Q: What is the target, and where is its site?

A: It is an acyl carrier protein from Acidobacteriota. The site spans helices and loops, mixing hydrophobic and acidic side chains.

Q: The target sequence is: MNVAEKIIEIIVREQHIEPGKVTLDSTFAELGIDSLDGVNILFALEEEFKIDIPDSVAQNMKTIRQVVDSLTRVLEGKDISDLVELAKGGAPAANT

The starting minibinder, 75 residues long, is: SNPEVERYIKELKSYIELLRELKAEGTEEAKKKIKKLIKFILDLMKEIEEKPEVAENPELQELFKEVEELIKSLQ

This is the structural model for those sequences.
């Protein structure tokens, strides 16, 4: 099962959504996923993949595509600095 | 009866409840989740403050105070 399929499976499981209703183009709003649901999905993803998703990256996760793209980059060890800069609104969190 | 205000109230109450649960848990995993949750809460509060007609709602104002006290207690 690829990363995108696994991410969708986790979201479907956590939110009790019919599996066929979720696509990469789905937004959290369309699926009835509010901000707290998004936080719980983040926590579930971190546990499943045994990773720590940077807060700045997590704040940009508003659609299924964004979750898949961001998490795939983190898992493959790719540069995520553009996601971090987009999410920053104040002091950098890069040190810790 | 404003649906947007009611949605924000529900979201803040849910965040407060989760924050209290994580505080009570007290594990290192819970502390990591608290740090992320606080950032999401502050972002939501900033969004609400950008809408003066929404932000003036008395129940939201009380929830803002509750959030601020809870975050301070975690410092």
């Amino acid at each position: 099962m690829n990363v995108a399929e696994k991410i969708i499976e986790i979201i479907v499981r956590e939110q009790h959504i019919e599996p066929g209703k979720v696509t990469l183009d789905s937004t959290f709003a369309e699926l009835g996923i509010d901000s707290l649901d998004g936080v719980n999905i983040l926590f579930a993803l971190e546990e499943e993949f045994k990773i720590d998703i940077p807060d700045s990256v997590a704040q940009n996760m508003k659609t299924i595509r964004q979750v898949v793209d961001s998490l795939t980059r983190v898992l493959e060890g790719k540069d995520i600095s553009d996601l971090v800069e987009l999410a920053k609104g104040g002091a950098p969190a890069a040190n810790t | 009866s404003n649906p947007e205000v009611e949605r924000y109230i529900k979201e803040l109450k849910s965040y407060i409840e989760l924050l209290r649960e994580l505080k009570a848990e007290g594990t290192e995993e819970a502390k990591k989740k608290i740090k992320k949750l606080i950032k999401f809460i502050l972002d939501l509060m900033k969004e609400i403050e950008e809408k003066p007609e929404v932000a003036e709602n008395p129940e939201l104002q009380e929830l803002f105070k509750e959030v601020e006290e809870l975050i301070k207690s975690l410092q």

What kind of evidence is there?

A: All structures and binding effects here are predicted by computation, and none is measured.

Q: Round 1 changes K to Y at position 33, in the binder's helix 2. What happens?

A: The start has no reliable placement on the target, so K33's contacts are unknown. The substitution is predicted to diminish binding. The placement stays uncertain, offering no explanation.

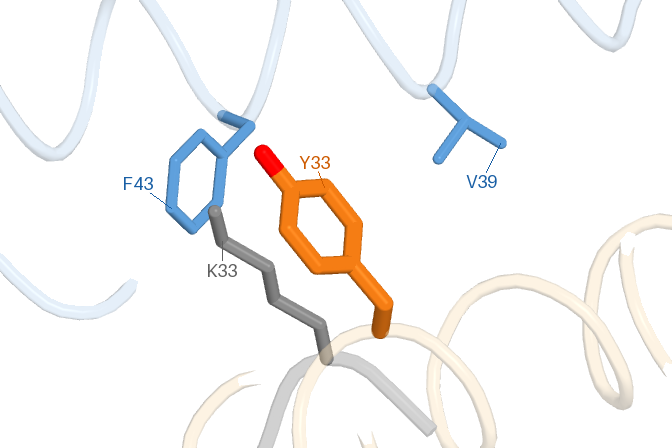
K to Y at position 33 near target V39 and F43, with the old side chain gray, the new one orange and target residues blue. These views use one predicted model apiece and draw its polar contacts as dashes; only those that persist from model to model count as bonds in the text.

Q: What about S to F at position 14, in helix 1?

A: S14's contacts are also unknown. Phenylalanine is predicted to diminish binding, again without a dependable pose.

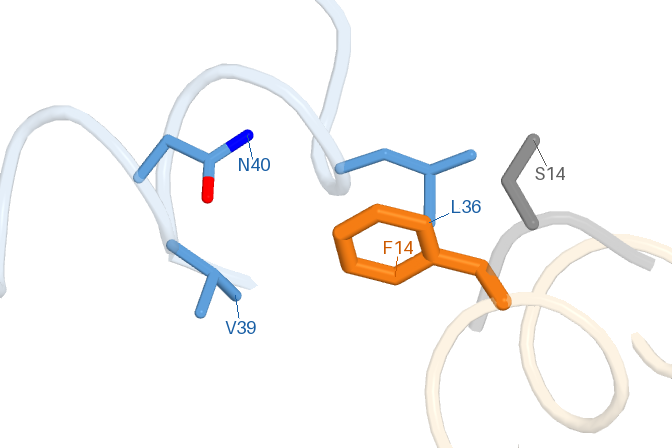
S to F at position 14, near target L36, V39 and N40.

Q: And K to R at position 39 with F to H at position 40?

A: Neither helix 2 residue has assignable contacts. Together the substitutions are predicted to diminish binding, for reasons the unsettled structure cannot show.

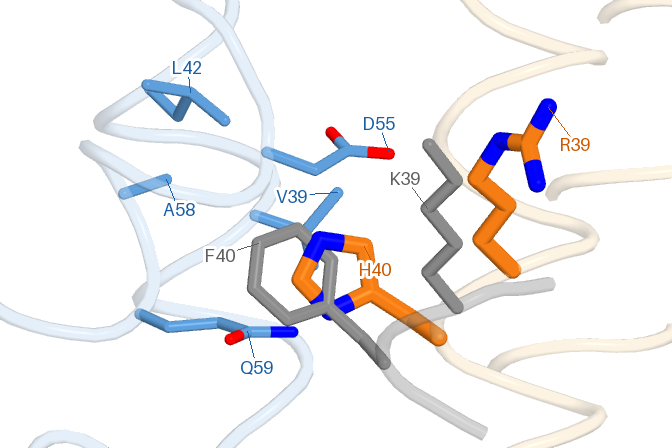
K to R at position 39 and F to H at position 40, near target V39, L42 and D55.

Q: How does K to I at position 33 fare?

A: With K33's partners still unknown, isoleucine is predicted to diminish binding. No clear pose emerges, and the start remains the running best.

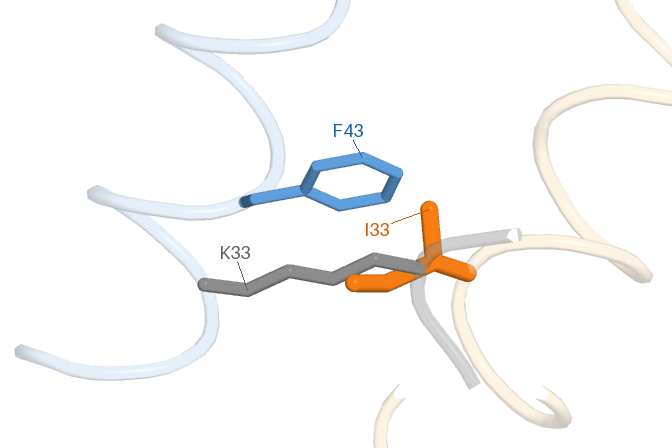
K to I at position 33, near target F43.

Q: Round 5 changes S to G at position 14. What follows?

A: S14 has no known partners. Glycine is predicted to boost binding and enters the running best. The binder now has a credible pose, with G14 just grazing target L36. Since bulky phenylalanine does the opposite, removing the side chain may let helix 1 approach the target.

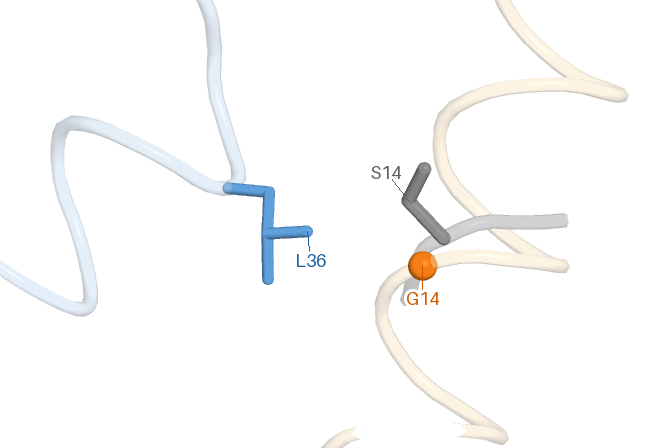
S to G at position 14, near target L36.

Q: What does K to Y at position 36 do?

A: K36, in helix 2, lies against target F43 and E46, forms salt bridges with E46 and D52, and hydrogen-bonds to the I53 backbone. Tyrosine is predicted to diminish binding sharply. The pose becomes unreliable, probably because a neutral ring cannot replace those charge pairs.

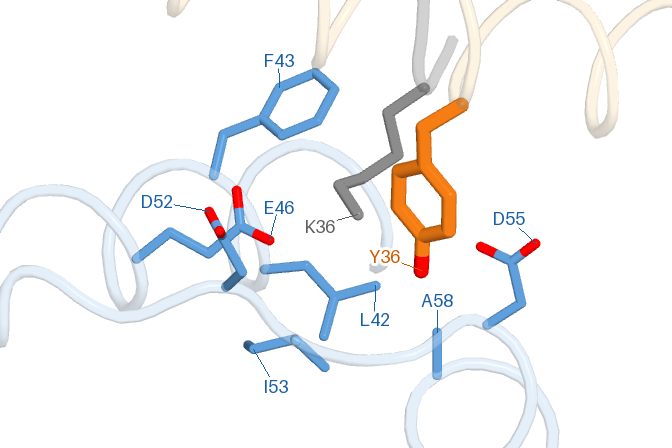
K to Y at position 36, near target F43, E46, D52 and I53.

Q: And K to E at position 33?

A: K33 rests on target F43. Reversing its charge is predicted to diminish binding greatly. No trustworthy pose remains, perhaps because nearby target acids repel glutamate.

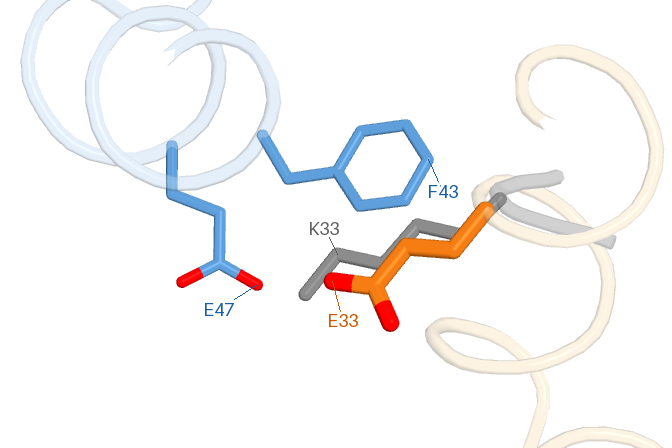
K to E at position 33, near target F43 and E47.

Q: What about K to M at position 33?

A: Replacing that same lysine on target F43 is again predicted to diminish binding greatly. The placement is lost although methionine is long and flexible, suggesting that positive charge matters here.

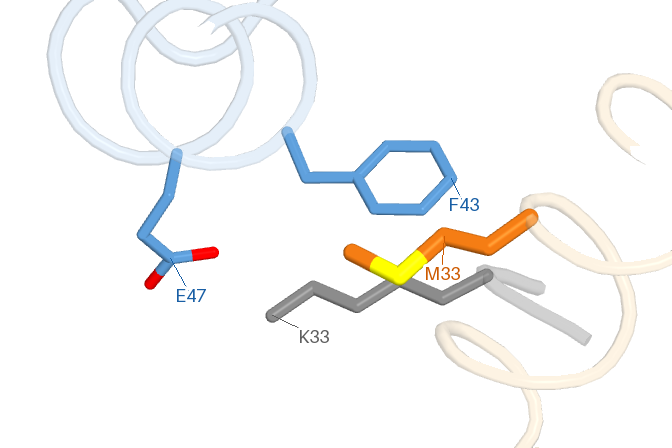
K to M at position 33, near target F43 and E47.

Q: Round 9 combines E to D at position 11, E to D at position 29 and K to T at position 39. What results?

A: E11 brushes target S35, E29 sits near the like-charged target E47, and K39 grazes target D55. The set is predicted to leave binding about unchanged and is not kept. D11 and T39 hydrogen-bond to target S35 and D55 respectively, but D29 remains near E47, and binder Y15 loses its bond to S35. Gains and losses may cancel.

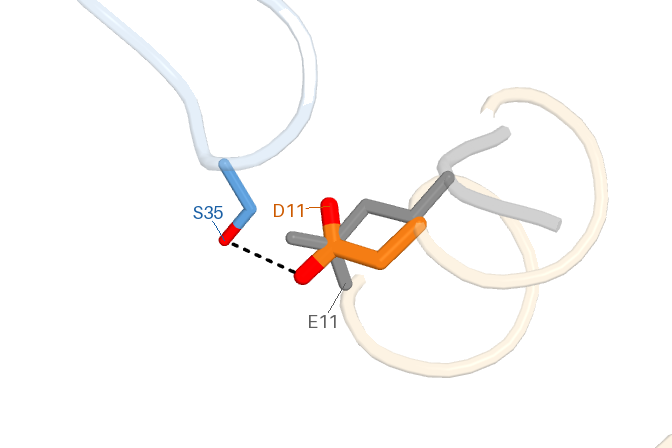
E to D at position 11, near target S35.

Q: How about Y to M at position 15?

A: Y15, in helix 1, hydrogen-bonds to target S35 and contacts L36 and V39. Methionine is predicted to boost binding and is carried forward. It nestles against target S35 and L36, where a flexible chain may fit better, though the contacts alone do not explain the gain.

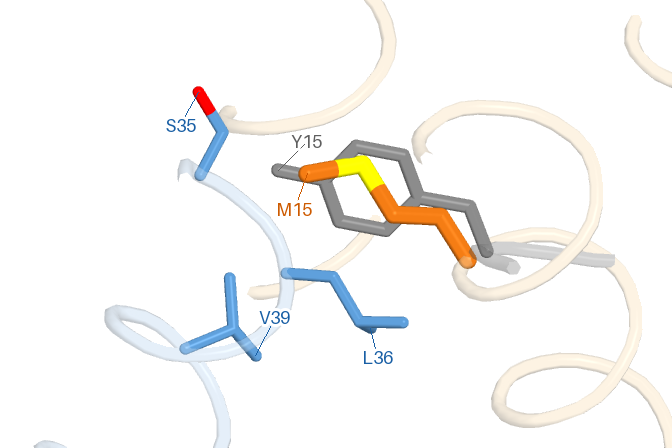
Y to M at position 15, near target S35, L36 and V39.

Q: Round 11 changes K to R at positions 32 and 33. What happens?

A: K32 has no lasting partner, while K33 touches target F43 and pairs with E47. The arginines are predicted to boost binding, and both join the running best. R32 forms salt bridges with target E46 and D52, R33 keeps lysine's partners, and binder F40 reaches target Q59. Arginine's reach toward the acids plausibly helps, but neither substitution is tested alone.

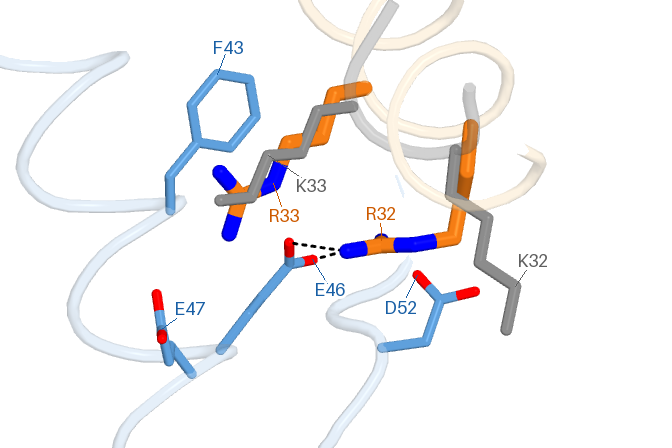
K to R at positions 32 and 33, near target F43, E46, E47 and D52.

Q: And K to W at position 36?

A: K36 now pairs with target E46, D52 and D55, touches L42 and F43, and bonds to the I53 backbone. Tryptophan is predicted to diminish binding severely. It keeps the backbone bond and contacts target L42, F43, D55 and A58, but forms no salt bridges. As with tyrosine, bulk seems a poor substitute for charge.

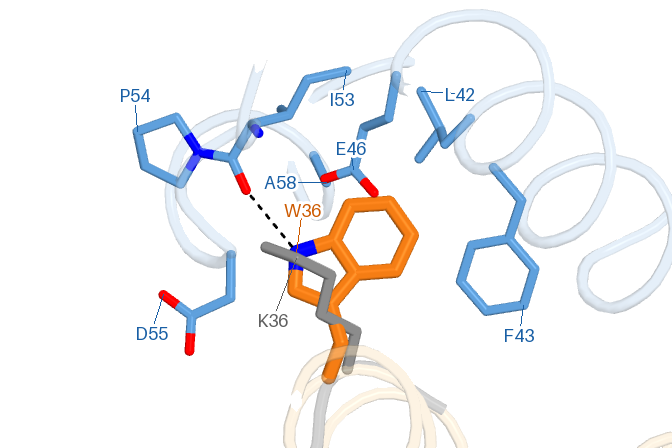
K to W at position 36, near target L42, F43, I53 and D55.

Q: What comes of G to Y at position 14 with R to N at position 33?

A: G14 skims target L36, and R33 engages target F43 and E47. This pair is predicted to diminish binding steeply, leaving no dependable pose. Crowding at 14, lost charge at 33, or both could be responsible.

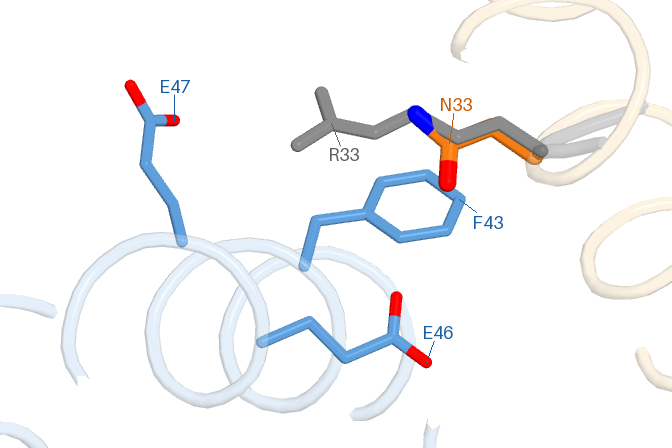
R to N at position 33, overlaid on the earlier design's pose near target F43, E46 and E47.

Q: Round 14 brings M to H at position 15, L to A at position 37 and K to I at position 39. How does it fare?

A: M15 touches target S35 and L36, L37 touches target V39, and K39 forms a salt bridge with target D55. The combination is predicted to boost binding and becomes the running best. H15 hydrogen-bonds to target S35 and the L36 backbone, A37 scarcely reaches V39, and I39 lies along target D55, A58 and Q59. Binder L18 also gains contact with target L36 and V39. The helices may settle more snugly, but no single substitution can take the credit.

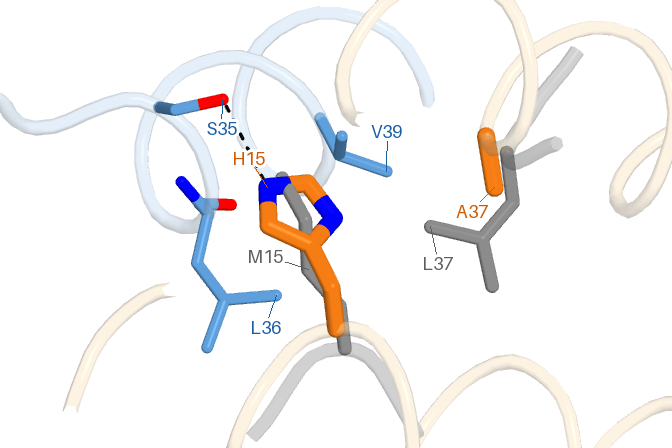
M to H at position 15 and L to A at position 37, near target S35, L36 and V39.

Q: What about F to V at position 40?

A: F40 covers target G38, V39 and L42, and its backbone bonds to S35. Valine is predicted to diminish binding. It touches only target S35 and V39, probably being too short to fill the ring's space.

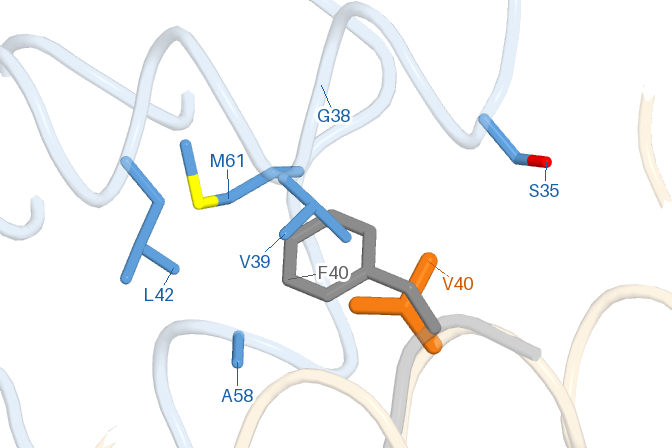
F to V at position 40, near target S35, G38, V39 and L42.

Q: And R to Y at position 32 with F to L at position 40?

A: R32 pairs with target E46 and D52, while F40 covers target G38, V39 and L42. These substitutions are predicted to diminish binding greatly. Y32 trades salt bridges for hydrogen bonds to the same acids, and L40 contacts target V39, A58 and Q59. Either the lost charge or the altered packing could be costly.

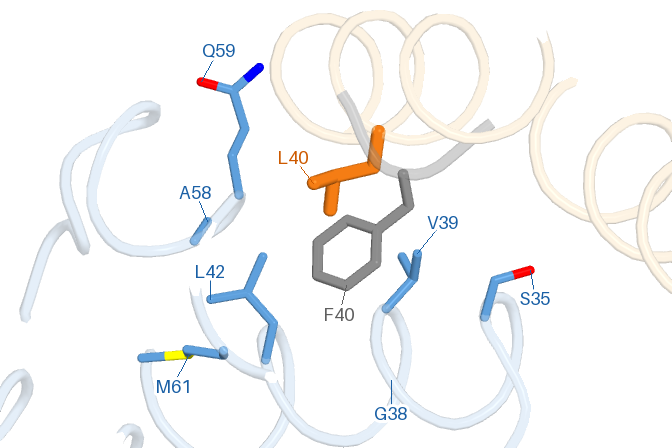
F to L at position 40, near target V39, L42, A58 and Q59.

Q: What does F to Y at position 40 do?

A: F40 sits on that same patch, and adding a hydroxyl is predicted to diminish binding sharply. Y40 keeps those contacts and even bonds to the target's A58 backbone, while binder I39 loses touch with A58. The contacts do not readily explain so large a drop; burying a polar group may carry a cost.

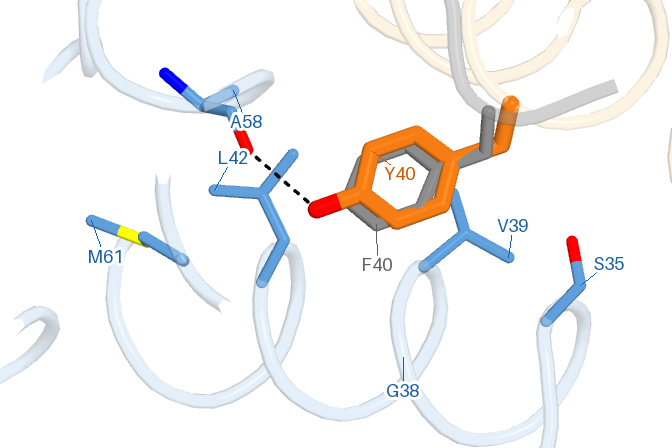
F to Y at position 40, near target G38, V39, L42 and A58.

Q: How about E to Q at position 11 with R to E at position 33?

A: E11 lies against the like-charged target D34 and bonds to the S35 backbone; R33 engages target F43 and E47. The pair is predicted to diminish binding heavily, and the pose becomes uncertain. Repulsion between E33 and target E47 would fit round 7, though Q11's share is unknown.

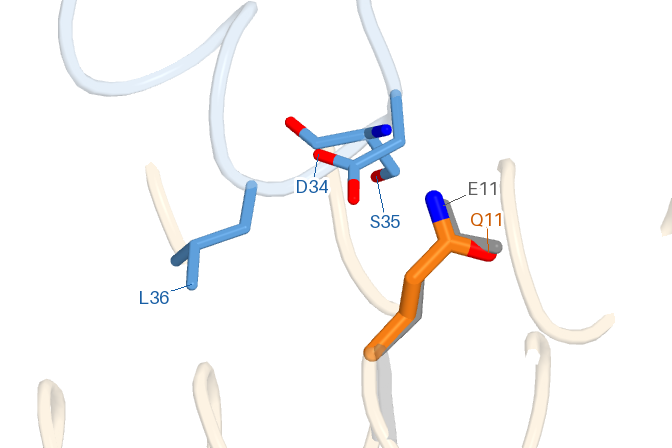
E to Q at position 11, overlaid on the earlier design's pose near target D34, S35 and L36.

Q: Which design is best overall?

A: The one from round 14, carrying G14, H15, R32, R33, A37 and I39. Together these are predicted to boost binding greatly over the start, with a confidently modelled interface.

Its sequence is: SNPEVERYIKELKGHIELLRELKAEGTEEAKRRIKKAIIFILDLMKEIEEKPEVAENPELQELFKEVEELIKSLQ

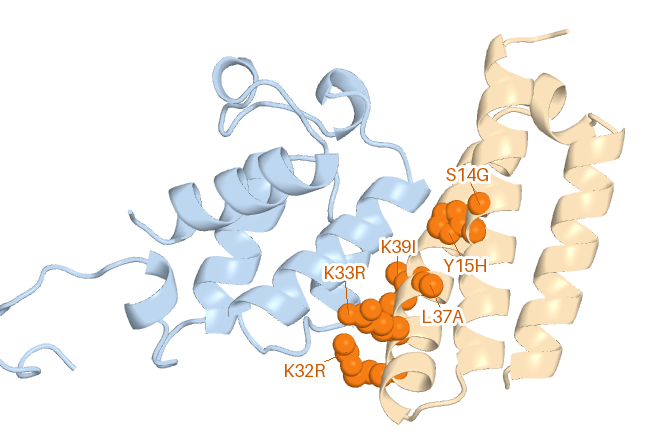
The whole final complex, with the target pale blue, the binder pale orange and side chains that differ from the start as orange spheres.

Q: What does this target want from a binder?

A: The predictions favor long, positive side chains on helix 2: R32 for target E46 and D52, R33 for target F43 and E47, and K36 for target D52, D55 and the I53 backbone. Beside them, they favor phenylalanine at 40 over target G38, V39 and L42, with supporting contacts from binder I39 and L44 and a salt bridge from binder D43 to target K62.

On helix 1, they favor glycine at 14, with E11 and H15 hydrogen-bonding around target S35 and hydrophobic L18 against target L36, V39 and F43. H15, A37 and I39 are supported only as a group. The predictions argue against bulk at 14, neutral or acidic residues at 33, aromatic rings at 36, and a smaller or more polar side chain at 40.